# Refining a minibinder against a DUF3768 domain-containing protein

This site on a DUF3768 domain-containing protein from Pseudomonadota posed a mixed chemical problem. An exposed strand edge offered backbone hydrogen bonds, while the surface around it interspersed nonpolar patches with charged side chains, which are costly to bury without partners. The binder had 74 residues with which to accommodate all of this. The structures here were modeled, so every effect on binding should be read as a prediction.

Target sequence: MTAKDDARPQDSAANPVTVLNDAFRRNPSRGAMVATAGVIGLGTGALPAIIEMVRTFDAFTPDNDPYGEHDFGVFEWQGHRLFWKIDCFDKAMVFGSPDPGDPDVTTRVLTIMLAEEW

Starting binder: GITVRPYDAGIGREERLAIIAALIEALEELKKELKKEGKLSEKIKKYIDYLIRNQKQRYNMVLMNIKLYRIDVN

The predicted pose of the binder on its target:
């Protein structure tokens, strides 16, 4: 059986980290979605719209997504510039994940923040 | 619906800062070791620097005492 050694890097969709980050962003069932005080301060009525914009986000650029992992994004809501970011931790939430491509050893946290908070 | 509650990992602010700083230091040391062994390609260097930058942002958010809230949907 010939290996496909020359199947060079194709797109980020084949990267298991990218697939898991997209899945988590769309349905964060095995981790946490978190917002900063500044985002909460926009009003609790803003949260459904902000969460939906994060779930449907697809505006990845080389500046914001240099490694194609889909772990960071920038968007605007009603004149506020917001960031969202996925961090991958171990199950104890003490260290980074030993393998972000393996959900059995990874806890994902998605943080939504105002651009001026970072 | 959407519920919002304080996000607290049971770790104090000073402990979180120390953990993040230790991770940053470990990534810097890994980069130094790889360079010494001739294994720090430009691609690997840029990826490690990207990880370090992300951790520095986490550190700054904790340092600035930016409070976090867990959001649960459904």
């Amino acid at each position: 059986m010939t290996a496909k050694d020359d199947a060079r890097p194709q797109d980020s969709a084949a990267n298991p980290v990218t697939v898991l980050n997209d899945a988590f962003r769309r349905n964060p069932s095995r981790g946490a979605m978190v917002a900063t005080a500044g985002v909460i301060g926009l009003g609790t009525g803003a949260l459904p719209a902000i969460i939906e914009m994060v779930r449907t986000f697809d505006a990845f650029t080389p500046d914001n997504d240099p490694y194609g992992e889909h772990d960071f994004g920038v968007f605007e809501w009603q004149g506020h510039r917001l960031f969202w970011k996925i961090d991958c931790f171990d199950k104890a939430m003490v260290f980074g994940s030993p393998d972000p491509g393996d959900p059995d050893v990874t806890t994902r946290v998605l943080t939504i923040m105002l651009a001026e908070e970072w | 619906g959407i519920t919002v509650r304080p996000y607290d990992a049971g770790i104090g602010r000073e402990e979180r800062l120390a953990i993040i700083a230790a991770l940053i230091e470990a990534l810097e040391e890994l980069k130094k070791e790889l360079k010494k062994e001739g294994k720090l390609s430009e691609k690997i260097k840029k990826y490690i620097d990207y990880l370090i930058r992300n951790q520095k942002q986490r550190y700054n958010m904790v340092l600035m005492n930016i409070k976090l809230y867990r959001i649960d949907v459904n």

At the start, the binder's second strand paired with the target's strand edge, Y69 with target A35 and I71 with target M33. Its second helix lay across target Y67, K85, F89 and W118. Each design was built from, and compared with, the best one so far, called the reference.

Design 1. In Y7A+N54F, the binder gave up a loop tyrosine that rested on target V34 and a second-helix asparagine that lay against target K85. The predicted verdict was a large loss. No reliable binding pose emerged, leaving no new contacts to inspect. Alanine may have left a gap, or phenylalanine may have crowded a polar spot, but the two effects could not be separated.

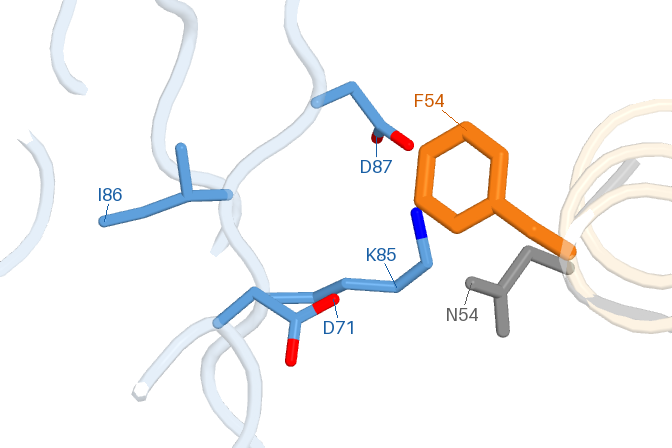
N54F near target D71, K85 and D87, with the variant laid onto the earlier pose, the old side chain gray, the new one orange and target residues blue. Dashes in these pictures mark polar contacts in a single prediction; the description keeps to bonds found in a majority of the models.

Design 2. Y47F+Y50R replaced two tyrosines on the second helix. Y47 had touched target Y67 and hydrogen-bonded to target E69, while Y50 had covered target P66 and Y67 and bonded to target D71. Together the changes lowered predicted affinity. Neither new residue held a steady contact, and binder M61 and I66 lost packing too. The tyrosines' combination of ring and hydroxyl probably suited this partly acidic loop.

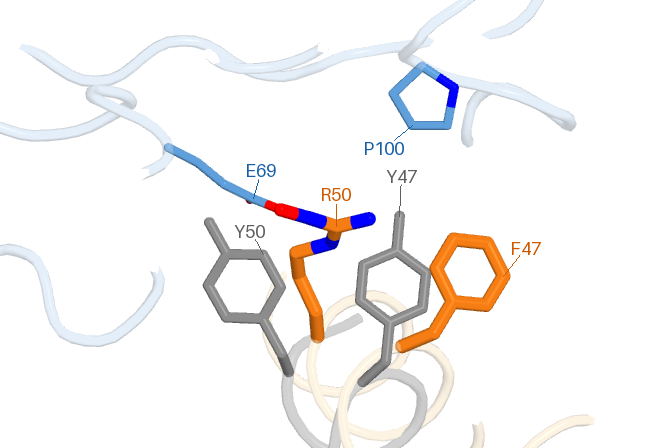
Y50R and Y47F with target E69 and P100, the old binder laid onto the new pose.

Design 3. Y7R+I19V+Q57H altered the tyrosine on target V34, a first-helix isoleucine that grazed target V94, and a second-helix glutamine against target W118. With the reference as the baseline, computed affinity fell sharply. The binder could not be placed with confidence. A charged arginine beside a nonpolar valine was one plausible cause, though nothing isolated it.

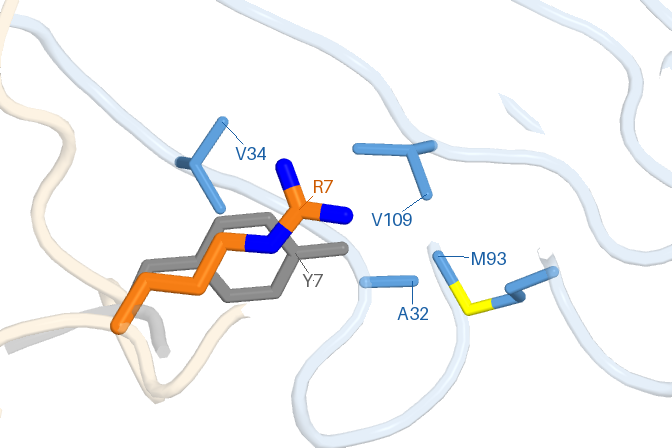
Y7R beside target A32, V34, M93 and V109.

Design 4. L23Q changed a first-helix leucine that had no steady contact with the target. This variant was predicted to perform better than the reference, and replaced it. Q23 hydrogen-bonded to the backbone of target V94 and leaned on target F95, while binder I2 and V73 gained contact with target I51. The amide likely helped by satisfying an exposed backbone group, which leucine could not do.

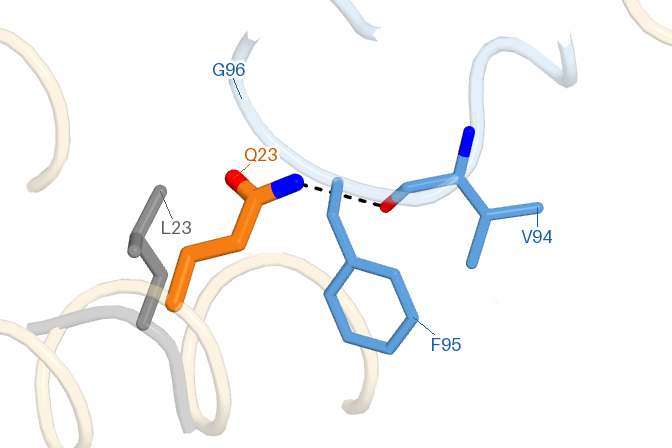
L23Q beside target V94, F95 and G96.

Design 5. L30W+Y47E+Y69H involved a first-helix leucine with no regular target partner, the tyrosine bonded to target E69, and the strand tyrosine whose ring lay on target A37 and I40. The modeled verdict was a heavy loss. Without a dependable pose I could only infer causes: glutamate might have repelled target E69, and histidine offered less nonpolar surface than tyrosine.

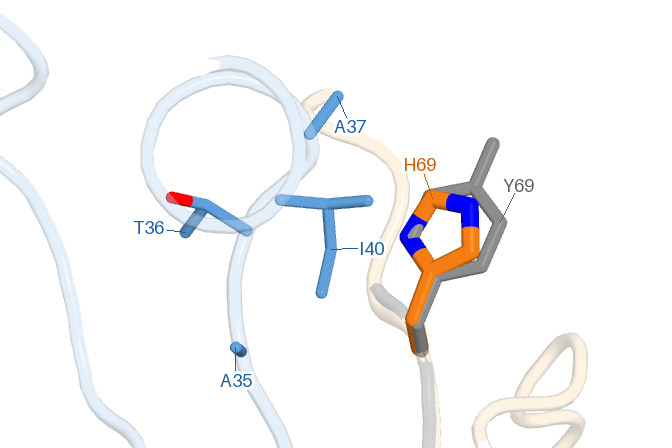
Y69H near target A35, T36, A37 and I40.

Design 6. I19F+Q23I+Y47F changed the isoleucine against target V94, the glutamine bonded to that residue's backbone, and the tyrosine on target Y67 and E69. The combination cut predicted affinity severely. F19 reached target F95, but I23 made no lasting contact, and F47 showed only a backbone hydrogen bond to target Y67. Removing the polar groups at 23 and 47 probably cost more than the new packing returned.

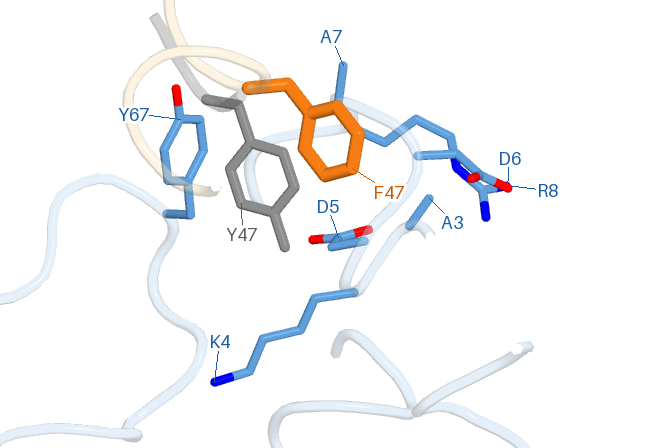
Y47F with target Y67 and the target segment from A3 to R8.

Design 7. In E28K+Q57H+M64R, only Q57 had a steady partner beforehand, target W118; E28 sat on the first helix and M64 on the second. Relative to the reference, expected affinity rose, and all three changes were carried forward. H57 stayed against target W118, and R64 hydrogen-bonded to the backbone of target E117. Binder N54 and M61 gained packing nearby, although Y50 lost its bond to target D71. A closer fit around the target's C-terminus seemed the likely benefit, but no single change could claim it.

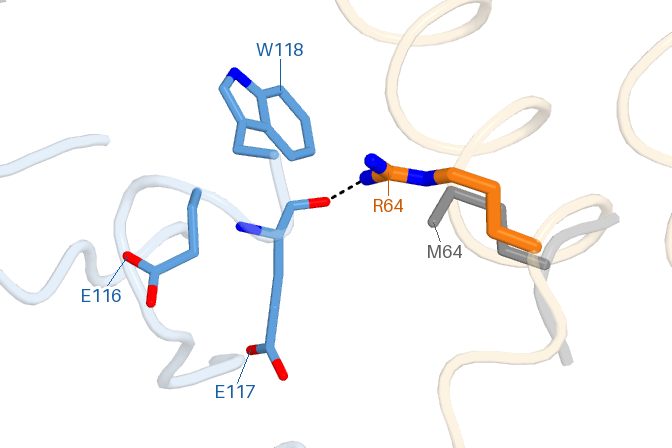
M64R beside target E116, E117 and W118.

Design 8. I2M+R16T+N54I replaced a first-strand isoleucine on target L47 and P48, a first-helix arginine that brushed target M93, and the asparagine against target K85 and W118. In the model, this variant performed worse than the reference. M2 added target I51, I54 kept the same neighbors, and T16 had no stable contact. Elsewhere, binder R58 lost a salt bridge to target D87 and binder I71 lost packing on target M33, so small rearrangements may have outweighed the local gain.

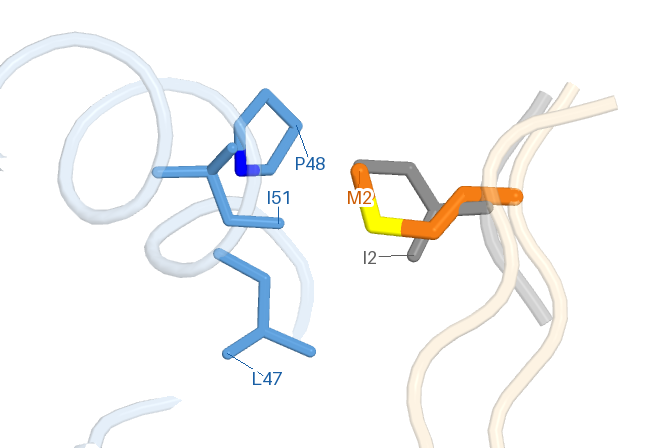
I2M against target L47, P48 and I51.

Design 9. R58A+I66E changed the second-helix arginine that paired with target D87 and lay over target F89 and W118, along with a loop isoleucine on target T36 and E117. The computed verdict was a large loss. A58 retained only target F89, E66 made no steady contact, and the pose shifted, stripping contacts from binder Y47 and Y50 despite new ones from R53 and Q55. Both the loss of arginine's long side chain and the placing of an acid near target E117 could have contributed.

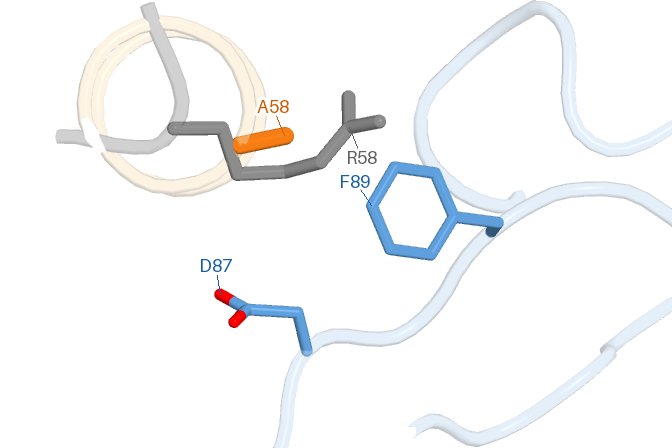
R58A with target D87 and F89, the old binder laid onto the new pose.

Design 10. L34V+R70W altered a first-helix leucine with no consistent target contact and a second-strand arginine that bonded to the backbone of target G31 and touched target A32. The pair left predicted affinity about where it was, and the reference stood. W70 spread across target G31, A32, V34, M93 and V109, without the hydrogen bond. Covering more surface here apparently brought no net benefit.

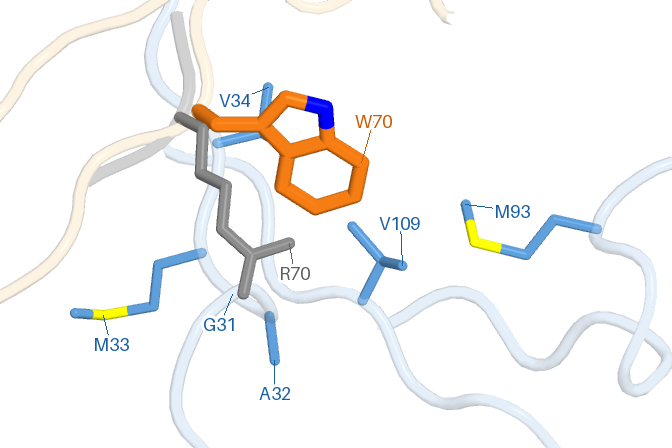
R70W among target G31, A32, V34, M93 and V109.

Design 11. I48V trimmed a second-helix residue that did not steadily touch the target. Modeled affinity stayed near the reference baseline, and the change was not kept. V48 likewise found no partner, which probably explained the tolerance. Binder Y50 regained its bond to target D71 with no evident benefit.

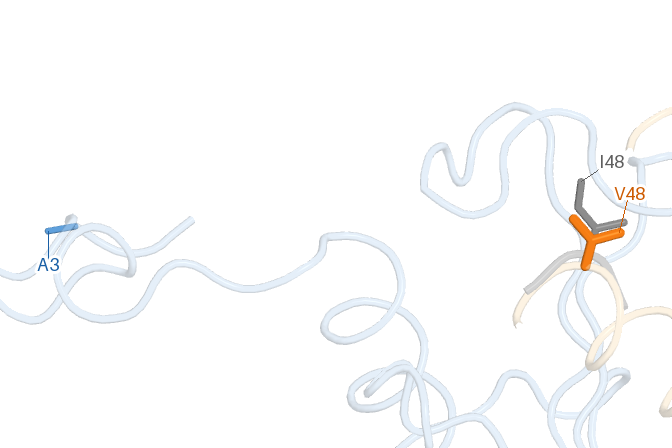
I48V with target A3.

Design 12. R70K put a different cation in place of the arginine that engaged target G31 and A32. The variant was predicted to perform on par with the reference and was set aside. K70 still touched target A32 but dropped the hydrogen bond, and the salt bridge between binder R58 and target D87 also disappeared. Neither interaction therefore looked essential.

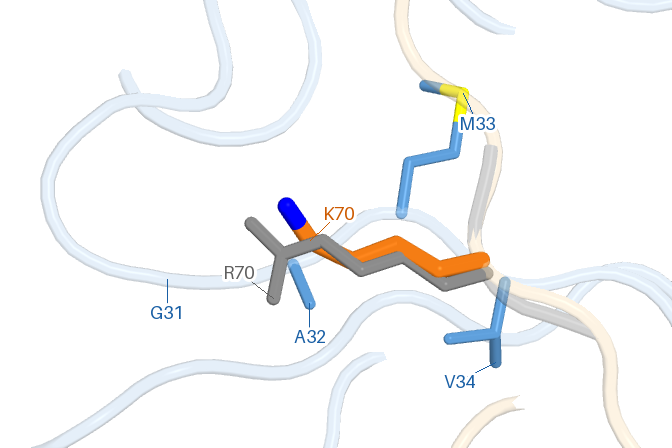
R70K alongside target G31, A32, M33 and V34.

Design 13. Y7V+N54V+H57F replaced the tyrosine on target A32 and V34, the asparagine on target K85 and W118, and the histidine on that same tryptophan. The predicted verdict was a steep loss. F57 contacted target K85, M113 and W118, but V7 only skimmed target V34 and V54 scarcely reached target D87. The binder moved, and its Y47 and Y50 lost packing on target Y67. The valines may have filled their sites poorly, or the larger ring may have displaced the helix.

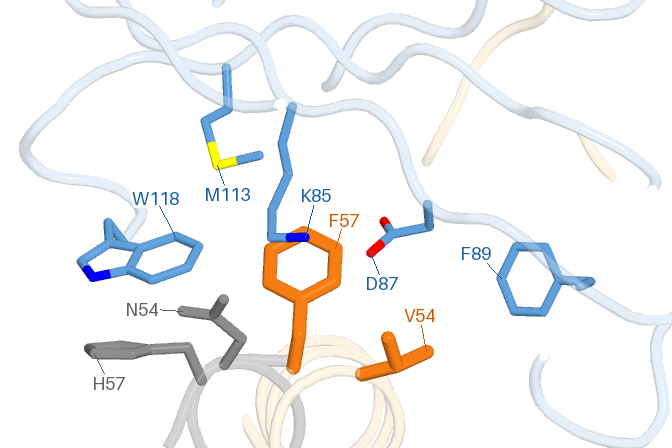
H57F and N54V near target K85, D87, F89, M113 and W118.

Design 14. I2S+L30A+N54R changed the isoleucine on target L47 and P48, a leucine without a steady contact, and again the asparagine on target K85 and W118. These changes reduced expected affinity. R54 formed salt bridges with target D71 and D87 and bonded to the backbone of target I86, yet binder R58 lost its own bridge and M61 lost packing. S2 merely grazed target I51. The new charge pairs seemingly failed to repay the lost nonpolar contact.

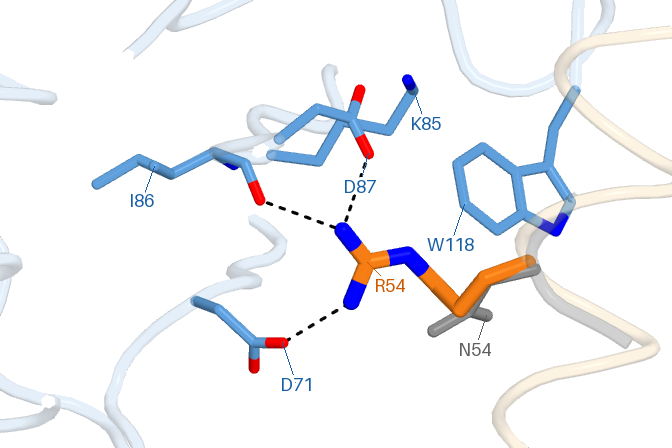
N54R among target D71, K85, I86, D87 and W118.

Design 15. R64K exchanged the arginine bonded to the backbone of target E117 for lysine. Against the reference, computed affinity held roughly level, so arginine stayed. K64 made only glancing contact with target E116 and E117. This suggested that the arginine's hydrogen bond alone did not account for the gain in design 7.

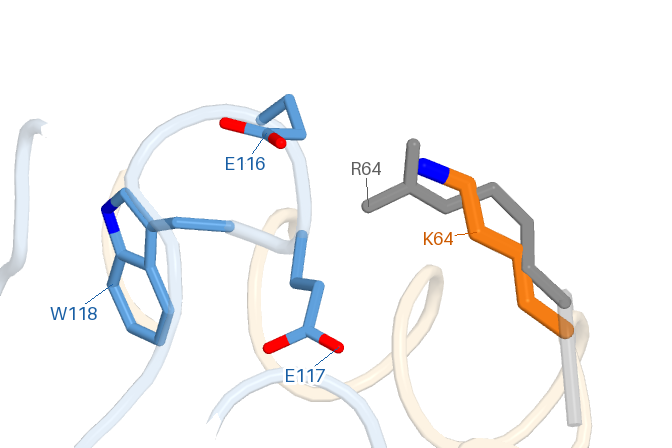
R64K near target E116, E117 and W118.

Design 16. D8E+I19V lengthened a loop aspartate with no stable target contact and shortened the isoleucine on target V94. The variant was predicted to outperform the reference, and both changes were kept. V19 nestled against target V94 and F95, while E8 still had no partner. Valine may have fitted this loop better, although an indirect effect of E8 could not be excluded. I19V and Q57H had now each appeared in an improved design, pointing toward Y7R as the trouble in design 3.

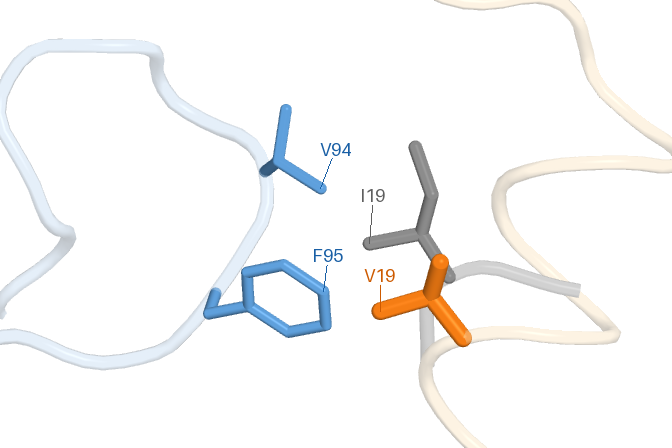
I19V beside target V94 and F95.

Design 16 was the best overall. It carried D8E+I19V+L23Q+E28K+Q57H+M64R, had a confidently modeled interface, and was predicted to bind far better than the starting binder.

Final binder: GITVRPYEAGIGREERLAVIAAQIEALKELKKELKKEGKLSEKIKKYIDYLIRNQKHRYNMVLRNIKLYRIDVN

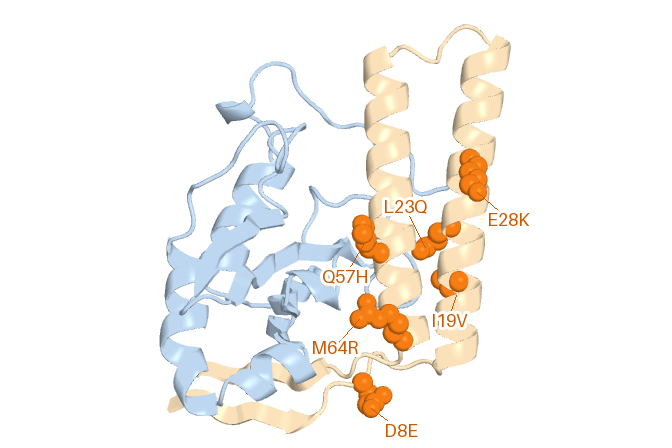
The whole final complex, with the target pale blue, the binder pale orange and side chains that differ from the start shown as orange spheres.

Taken together, the predictions favored a binder that kept its backbone pairing through K67, Y69 and I71, flanked by nonpolar packing: isoleucine at 2 on target L47 and P48, tyrosine at 7 on target A32 and V34, and isoleucine at 66 on target T36. On the second helix they favored tyrosines at 47 and 50 for the loop around target Y67 and E69. Around target W118, the preferred set was a small amide at 54, histidine at 57, a long arginine at 58 and methionine at 61, with either arginine or lysine at 64.

On the first helix, the models preferred a compact valine at 19 and glutamine at 23, near target V94 and F95. L23Q was the only change to improve predicted binding by itself, although its hydrogen bond was not among the final contacts. Positions 48 and 70 tolerated the substitutions tried without rewarding them. The predictions argued against replacing Y7, Y47 or N54, since every design that did so fared worse, albeit always alongside other changes. They also discouraged R58A+I66E, and more generally any trade of established packing for new salt bridges.